# Minibinder designs against leghemoglobin-2

Target, leghemoglobin-2: MGALTESQAALVKSSWEEFNANIPKHTHRFFILVLEIAPAAKDLFSFLKGTSEVPQNNPELQAHAGKVFKLVYEAAIQLQVTGVVVTDATLKNLGSVHVSKGVADAHFPVVKEAILKTIKEVVGAKWSEELNSAWTIAYDELAIVIKKEMNDAA

Starting minibinder: SPSREERRRAIREWLREYRRLSGISDFMRRMADRLEEILEEEEREGSEEAERRAEGAAAFFLGFLTLAYLFNNQ

Computed backbone of the complex, before any changes:
């Protein structure tokens, strides 16, 4: 039995399906929320030819953010079904990237907060502390596995 | 904990290795390049404001680039 219950996984699945039903809207909100959490990051978008504002309809932003949410959703399902989050040769490739522990620990908090806030907006009145906890558990377990590989590659 | 200079150096090293990973999209590579530029600006300016910009950008992009890479190669 994993760290996620069947009912928690069902909540993640249901909210991910709502997110996935309007990728353009919800991924744009995700990046806006990123900039509310970390306003200094606005300069990162200057390479997208325009203002430092988040473009409203950029297919690459939509696709990459959508993949991030789907990855966490899939981690939640895997965690409920198997009890662990396991990734494959891709994680070992990433582990070849040497990084100090302090830098690795810094990788994940902004994205985590932005994901949780986005899901809260997606589901609106359906939001619950259990739903928030389910996404948190899935994200944190995924992040633990990734950080372990990055640190072990050293 | 590492100094500001040590953190900046570590992040630049991470970005260098990240760019060499197989399966990196042009979009992800360009984001990594932009973070590199922001770190160079911080180094030149040396101000607390420039440091906050670099730290905020890194905190988001390192996580985002990492997760986007993992999914893209499944």
């Amino acid at each position: 039995m994993g760290a996620l219950t069947e009912s928690q996984a069902a909540l993640v699945k249901s909210s991910w399906e709502e997110f996935n039903a309007n990728i353009p809207k919800h991924t744009h909100r995700f990046f806006i929320l990123v900039l509310e959490i970390a306003p200094a990051a606005k300069d990162l978008f200057s390479f997208l030819k325009g203002t430092s504002e988040v473009p409203q309809n950029n297919p690459e932003l939509q696709a990459h953010a959508g993949k991030v949410f789907k990855l966490v959703y899939e981690a939640a399902i895997q965690l409920q079904v198997t009890g662990v989050v396991v990734t494959d040769a891709t994680l070992k490739n990433l582990g070849s990237v040497h990084v100090s522990k302090g830098v690795a620990d810094a990788h994940f908090p902004v994205v985590k907060e932005a994901i949780l806030k986005t899901i809260k907006e997606v589901v609106g009145a359906k939001w619950s502390e259990e739903l928030n906890s389910a996404w948190t558990i899935a994200y944190d377990e995924l992040a633990i596995v990734i950080k372990k590989e990055m640190n072990d590659a050293a | 904990s590492p100094s500001r200079e040590e953190r900046r150096r570590a992040i630049r090293e991470w970005l260098r290795e990240y760019r060499r990973l197989s399966g990196i999209s042009d979009f992800m590579r360009r984001m990594a390049d932009r973070l590199e530029e922001i770190l160079e600006e911080e180094e030149r300016e040396g101000s607390e404001e420039a440091e906050r910009r670099a730290e905020g950008a890194a905190a988001f992009f390192l996580g985002f680039l990492t997760l986007a890479y993992l999914f893209n190669n499944q």

Nothing here is measured; every structure and outcome is a computed prediction.

## Design 1: Tyr69Asp

The predicted affinity of the Tyr69Asp variant comes out behind that of the reference, the best design so far, which here is the starting binder. Tyr69, in binder helix 3, lies against target Thr90 and Leu94. Aspartate gives up both and only grazes target His64. A short, charged side chain is probably a poor cover for this largely nonpolar patch.

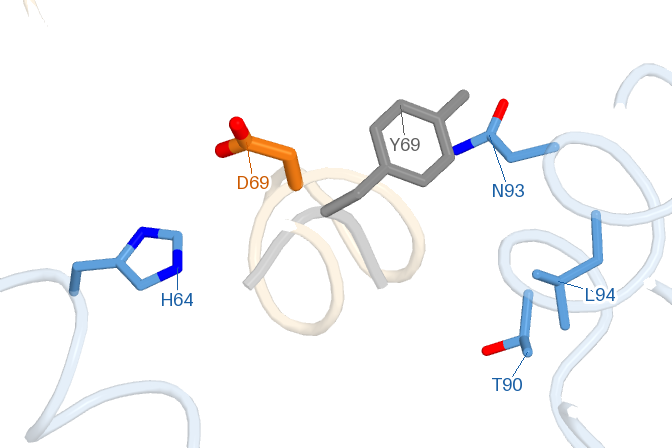
Tyr69Asp, with the old side chain in gray, the new one in orange, and target His64, Thr90, Asn93 and Leu94 in blue. Only one of the repeated predictions is pictured each time, with dashes for its possible hydrogen bonds; some don't hold up in repeat predictions, and the text doesn't count them.

## Design 2: Arg34Asn

Under Arg34Asn, predicted affinity holds about steady. Arg34, in binder helix 2, hydrogen-bonds to target Ser46 and the Asp43 backbone and touches Leu44 and Phe47. Asparagine loses Phe47 but keeps both bonds and adds one to the Leu44 backbone, apparently an even trade. The reference stays.

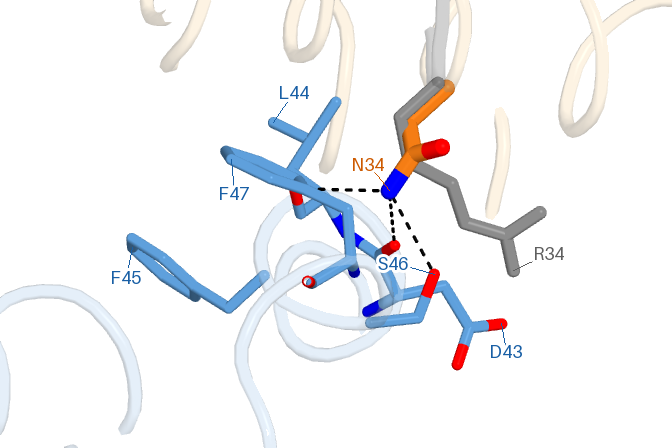
Arg34Asn beside target Asp43, Leu44, Ser46 and Phe47.

## Design 3: Trp14Tyr/Arg30Glu

The Trp14Tyr/Arg30Glu binder is predicted to bind about as strongly as the reference. In helix 1, tyrosine keeps the tryptophan's contacts with target Val97, Val99 and Met150, though not His107. In helix 2, glutamate still rests on target Phe47 but lacks the arginine's hydrogen bond to its backbone. Most of the packing survives, which may explain the tolerance. Neither change is kept.

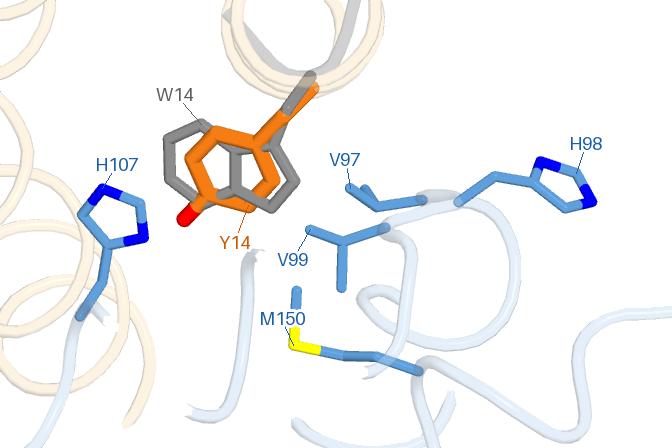
Trp14Tyr with target Val97, Val99, His107 and Met150.

## Design 4: Gly63Ala

Prediction places Gly63Ala below the reference. At Gly63, binder helix 3 comes close enough to target His107 for a hydrogen bond between the backbones. Alanine touches target His107, Phe108 and Val111, but that bond disappears. Even a methyl group seems to obstruct the close approach.

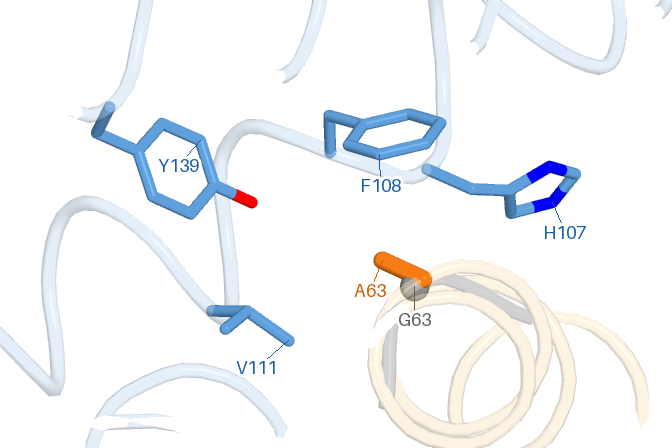
Gly63Ala facing target His107, Phe108 and Val111.

## Design 5: Leu67Trp

Leu67Trp appears inconsequential for predicted binding and is not kept. Leu67, in binder helix 3, sits among target Val68, Leu71, Tyr139 and Leu142. Tryptophan retains these, reaches Phe108 and Ile146, and hydrogen-bonds to His107. However, the binder shifts, and its helix 1 loses contacts with target Val97, Val103 and His107, which may cancel the local gain.

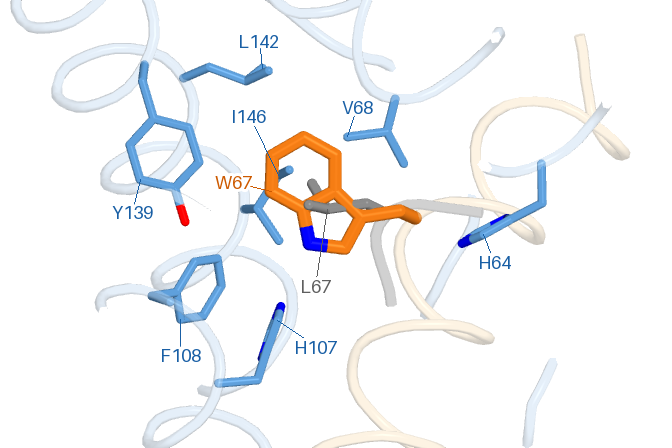
Leu67Trp among target Val68, His107, Phe108, Tyr139, Leu142 and Ile146.

## Design 6: Arg30Pro

Set against the reference, the computed affinity of Arg30Pro comes out far behind. Proline still touches target Phe47 without bonding to its backbone, and the salt bridge from binder Arg53 to target Asp43 is lost. Glutamate also drops the Phe47 bond in design 3 with no net cost, so the likelier cause is proline distorting helix 2.

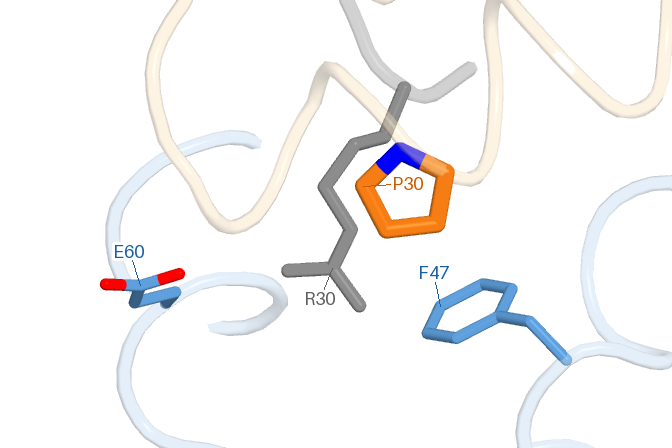
Arg30Pro near target Phe47 and Glu60.

## Design 7: Tyr18Glu/Phe60Leu

Under Tyr18Glu/Phe60Leu, expected affinity goes down sharply, and the binder cannot be placed reliably on the target. In the reference, Tyr18 in helix 1 only brushes target Val97, whereas Phe60 in helix 3 nestles among target Phe30, Phe31, Val34, Val110 and Val111. Leucine may underfill that hydrophobic pocket, but its effect cannot be separated from that of the new charge at binder position 18.

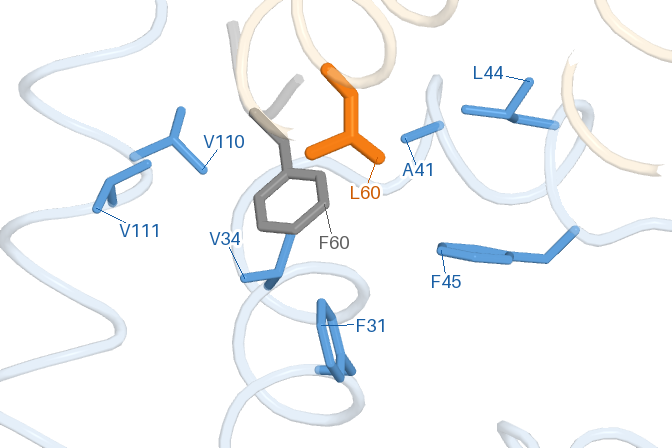
Phe60Leu with target Phe31, Val34, Val110 and Val111.

## Design 8: Tyr69Leu

With Tyr69Leu, the binder is predicted to bind more weakly than the reference. Leucine loses target Thr90 and hardly reaches Leu94. Since aspartate also falls short here, the position seems to need something of tyrosine's length or shape that hydrophobicity alone does not supply.

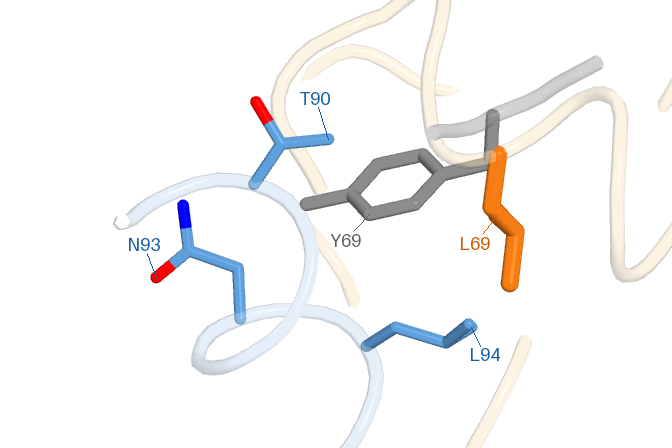
Tyr69Leu beside target Thr90, Asn93 and Leu94.

## Design 9: Ile38Met/Tyr69Phe

Modelling puts Ile38Met/Tyr69Phe far below the reference and yields no dependable bound structure. Ile38, in binder helix 2, originally meets target Asp43 and Leu44, and methionine replaces its branched side chain with a longer, flexible one. Phenylalanine removes only the hydroxyl of binder Tyr69. With no new contacts to inspect, the loss cannot be assigned to either change.

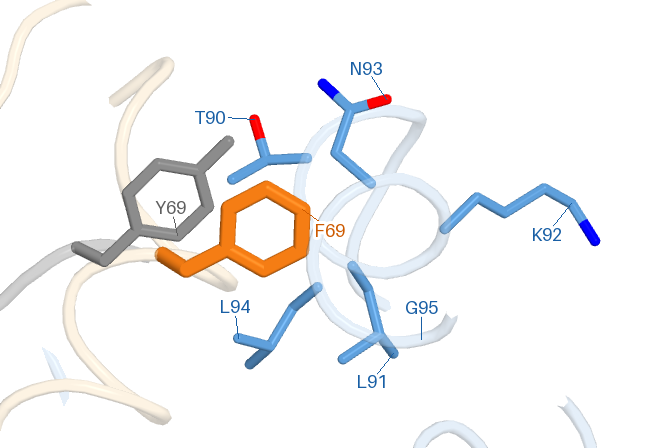
Tyr69Phe, overlaid on the reference pose, with target Thr90, Asn93 and Leu94.

## Design 10: Phe64Ile

Phe64Ile appears highly detrimental to predicted binding. The ring of Phe64, in binder helix 3, spans target Phe30, Phe31, His64, Ala65 and Val68. Isoleucine reaches only Phe30 and Val111, and binder Ser25 loses its hydrogen bond to target His64. A shorter, branched side chain probably cannot fill this aromatic-lined pocket as a flat ring does.

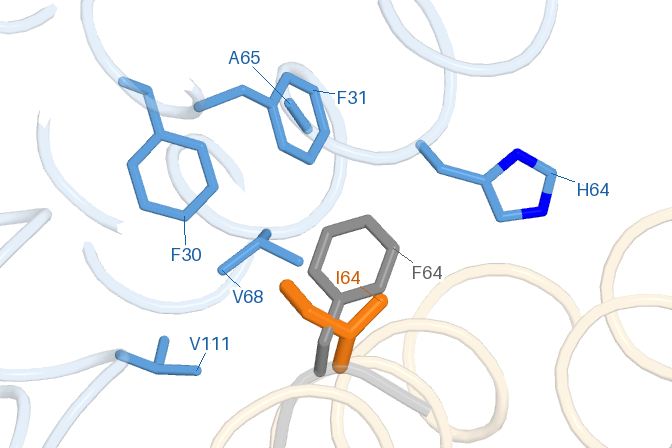
Phe64Ile among target Phe30, Phe31, His64, Val68 and Val111.

## Design 11: Leu67Val

The modelled affinity of Leu67Val comes out behind the reference. Valine withdraws from target Val68, Leu71, Tyr139 and Leu142 and merely skims Ile146, while binder Phe60 also loses some packing. Together with the tolerated tryptophan, this suggests that the site needs at least the reach of leucine.

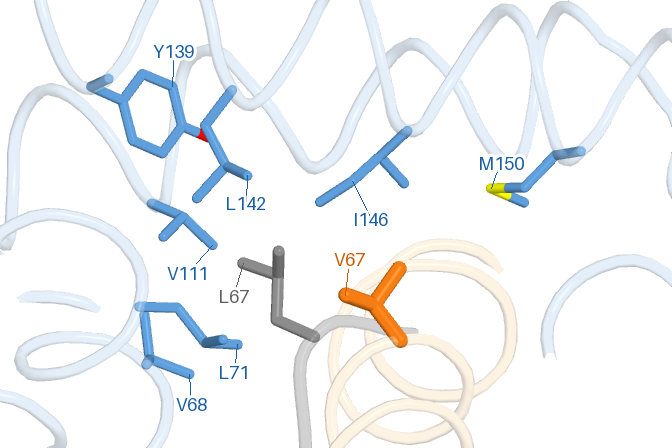
Leu67Val with target Val68, Leu71, Tyr139, Leu142 and Ile146.

## Design 12: Phe71Ala

Under Phe71Ala, predicted affinity goes up greatly, and this design becomes the reference. Phe71, near the end of binder helix 3, lies against target Lys67, Lys70 and Leu71. Alanine keeps Lys67 and Leu71, while binder Leu67 exchanges target Leu71 for Val111. The contacts alone do not explain so large a gain. Possibly, removing a bulky ring from beside the lysines lets the helix seat better.

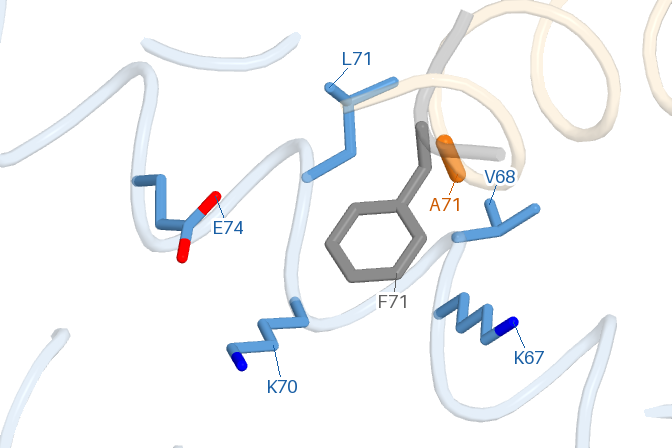
Phe71Ala next to target Lys67, Lys70 and Leu71.

## Design 13: Arg34Asn

With Arg34Asn added to Phe71Ala, the binder is expected to bind about as strongly as the reference. Asparagine again hydrogen-bonds to target Ser46 and the Asp43 and Leu44 backbones, while binder Ile38 loses touch with Leu44. A neutral amide seems to serve as well as arginine, and the change is not kept.

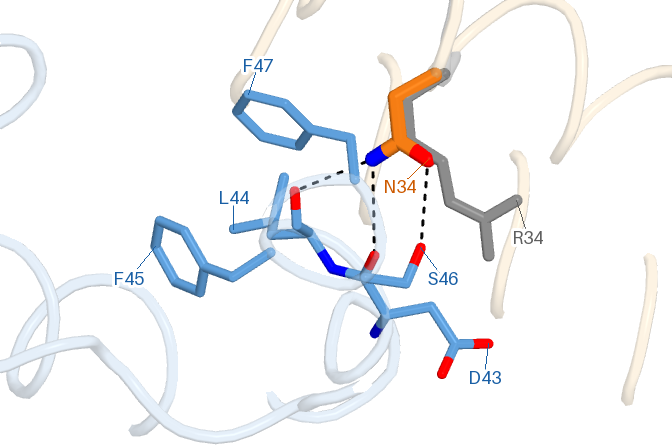
Arg34Asn along target Asp43 through Phe47.

## Design 14: Glu17Ile

Prediction leaves Glu17Ile roughly level with the reference, which stays. Glu17, in binder helix 1, touches target Val97 and His98 and hydrogen-bonds to the His98 backbone. Isoleucine keeps only Val97, while binder Pro2 picks up target Gly102 and Val103. Either the bond contributes little or the new contacts offset it.

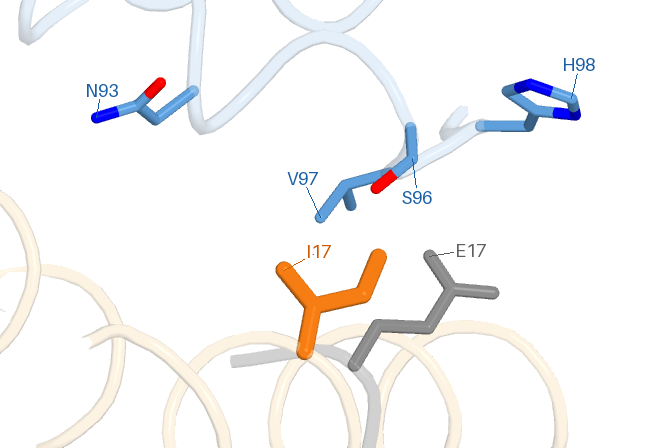
Glu17Ile near target Val97 and His98.

## Design 15: Ala57Ile/Gly63Phe

Ala57Ile/Gly63Phe appears very damaging to computed binding. Both helix 3 changes add contacts: isoleucine extends from target Leu44 to Ala40 and Ala41, and phenylalanine reaches target Phe108, Val111, Tyr139, Ala143 and Ile146. Yet the backbone bond to target His107 is lost, as with Gly63Ala. Crowding at binder position 63 is a plausible cause, though Ile57 may contribute.

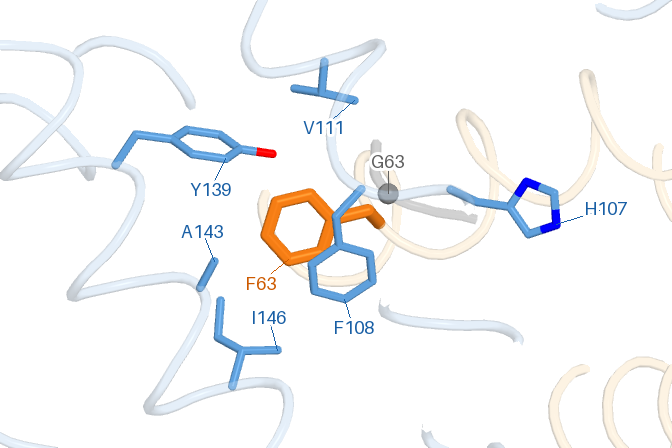
Gly63Phe among target His107, Phe108, Val111, Tyr139 and Ile146.

## Design 16: Gly63Asn/Phe64Val

The predicted affinity of Gly63Asn/Phe64Val comes out far behind the reference. Asparagine hydrogen-bonds to the target His107 backbone, but glycine's backbone-to-backbone link is gone. Valine leaves the Phe64 pocket without finding any lasting contact. Both binder positions are sensitive when changed alone, so both may contribute here.

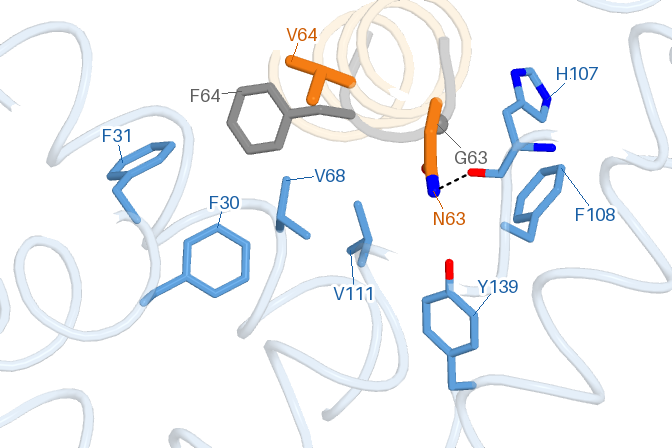
Gly63Asn/Phe64Val with target Phe30, Phe31, Val68, His107 and Phe108.

## Design 17: Ser22Pro/Arg34Gly

Under Ser22Pro/Arg34Gly, modelled affinity holds about steady, and neither change is kept. Proline, in the binder loop after helix 1, settles against target Asn93, which serine only grazes. Glycine gives up the arginine's hydrogen bonds to target Asp43 and Ser46. Those bonds seem dispensable, unless the proline contact and a new bond from binder Tyr69 to Asn93 compensate.

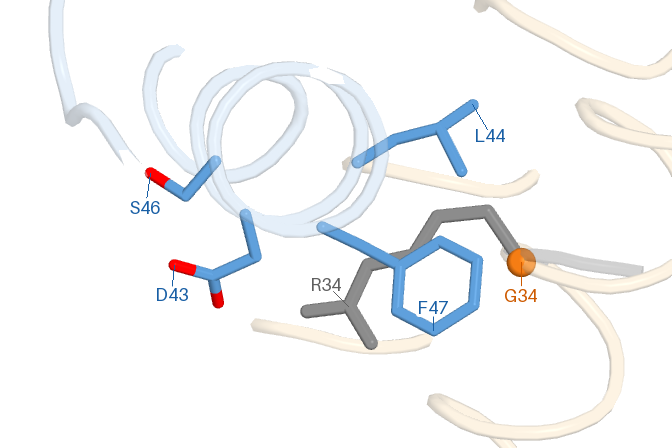
Arg34Gly beside target Asp43, Leu44, Ser46 and Phe47.

## Design 18: Gly56Ala/Leu62Ile

The Gly56Ala/Leu62Ile binder is predicted to bind more strongly than the reference and replaces it. In helix 3, alanine turns glycine's glancing approach to target Ala40 and Ala41 into packing, while isoleucine keeps leucine's contact with target His107. Binder Phe60 also gains target Phe45, and binder Tyr69 bonds to target Asn93. Alanine may fill a small gap and steady the helix, but neither change is tested alone.

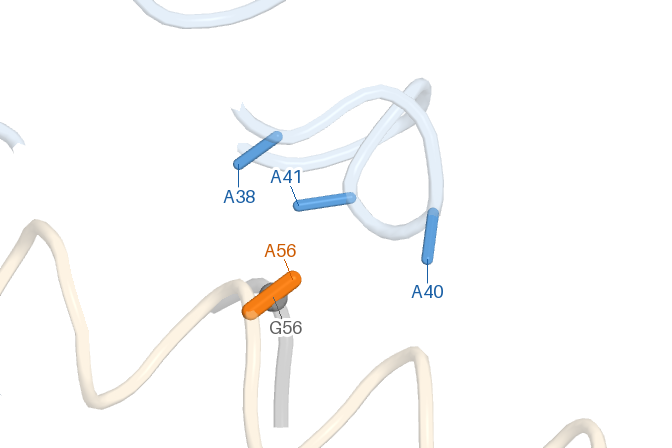
Gly56Ala facing target Ala38, Ala40 and Ala41.

## Design 19: Arg34Glu/Phe60Ser

Computation places Arg34Glu/Phe60Ser far below the reference. Glutamate loses the arginine's hydrogen bonds and the salt bridge it now makes with target Asp43, and may repel that residue. Small, polar serine scarcely touches the hydrophobic pocket that binder Phe60 fills. Position 34 tolerates other changes, which points toward the emptied pocket, but the charge reversal cannot be excluded.

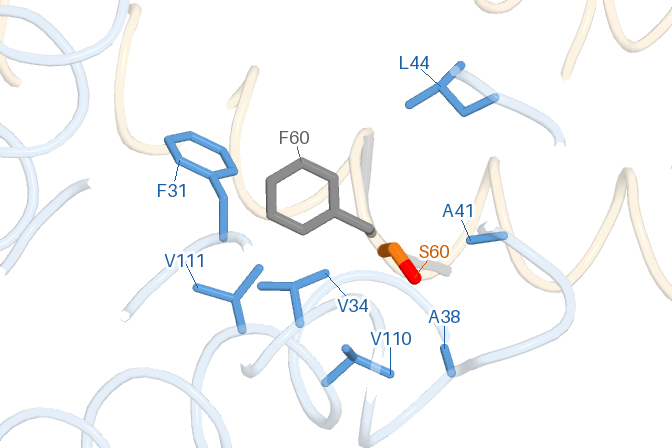
Phe60Ser with target Phe31, Val34, Leu44, Val110 and Val111.

## Phe71Ala/Gly56Ala/Leu62Ile combined

Design 18 is the best overall. It carries Gly56Ala/Leu62Ile/Phe71Ala, has a confidently modelled interface, and is predicted to bind far better than the starting binder.

Final sequence: SPSREERRRAIREWLREYRRLSGISDFMRRMADRLEEILEEEEREGSEEAERRAEAAAAFFIGFLTLAYLANNQ

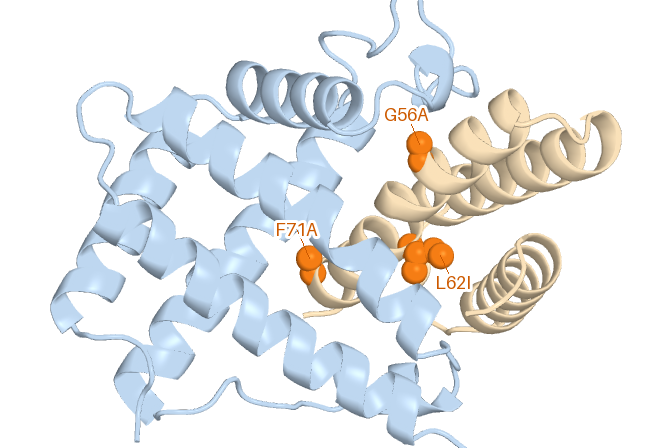
The final complex, with the target in pale blue, the binder in pale orange, and the Gly56Ala/Leu62Ile/Phe71Ala side chains as orange spheres.

## What the predictions favor

The predictions favor a binder whose helix 3 fits closely into the target's hydrophobic surface. That means an aromatic ring at binder position 64, a nonpolar side chain with at least leucine's reach at 67, and tyrosine at 69. Phenylalanine at 60 also looks important, although it is only changed in pairs.

Between these large residues, the predictions favor small ones: glycine at 63, where the backbone meets target His107, and alanine at 71, beside target Lys67 and Leu71. Alanine at 56 and isoleucine at 62 help as a pair. Binder positions 14, 17, 22, 30 and 34 accept some substitutions without a predicted gain.

The changes to avoid are any added bulk at binder position 63, smaller side chains at 60, 64, 67 or 69, and proline at 30 within helix 2. Extra contacts do not by themselves improve predicted binding, particularly when they come at the expense of the backbone hydrogen bond to target His107.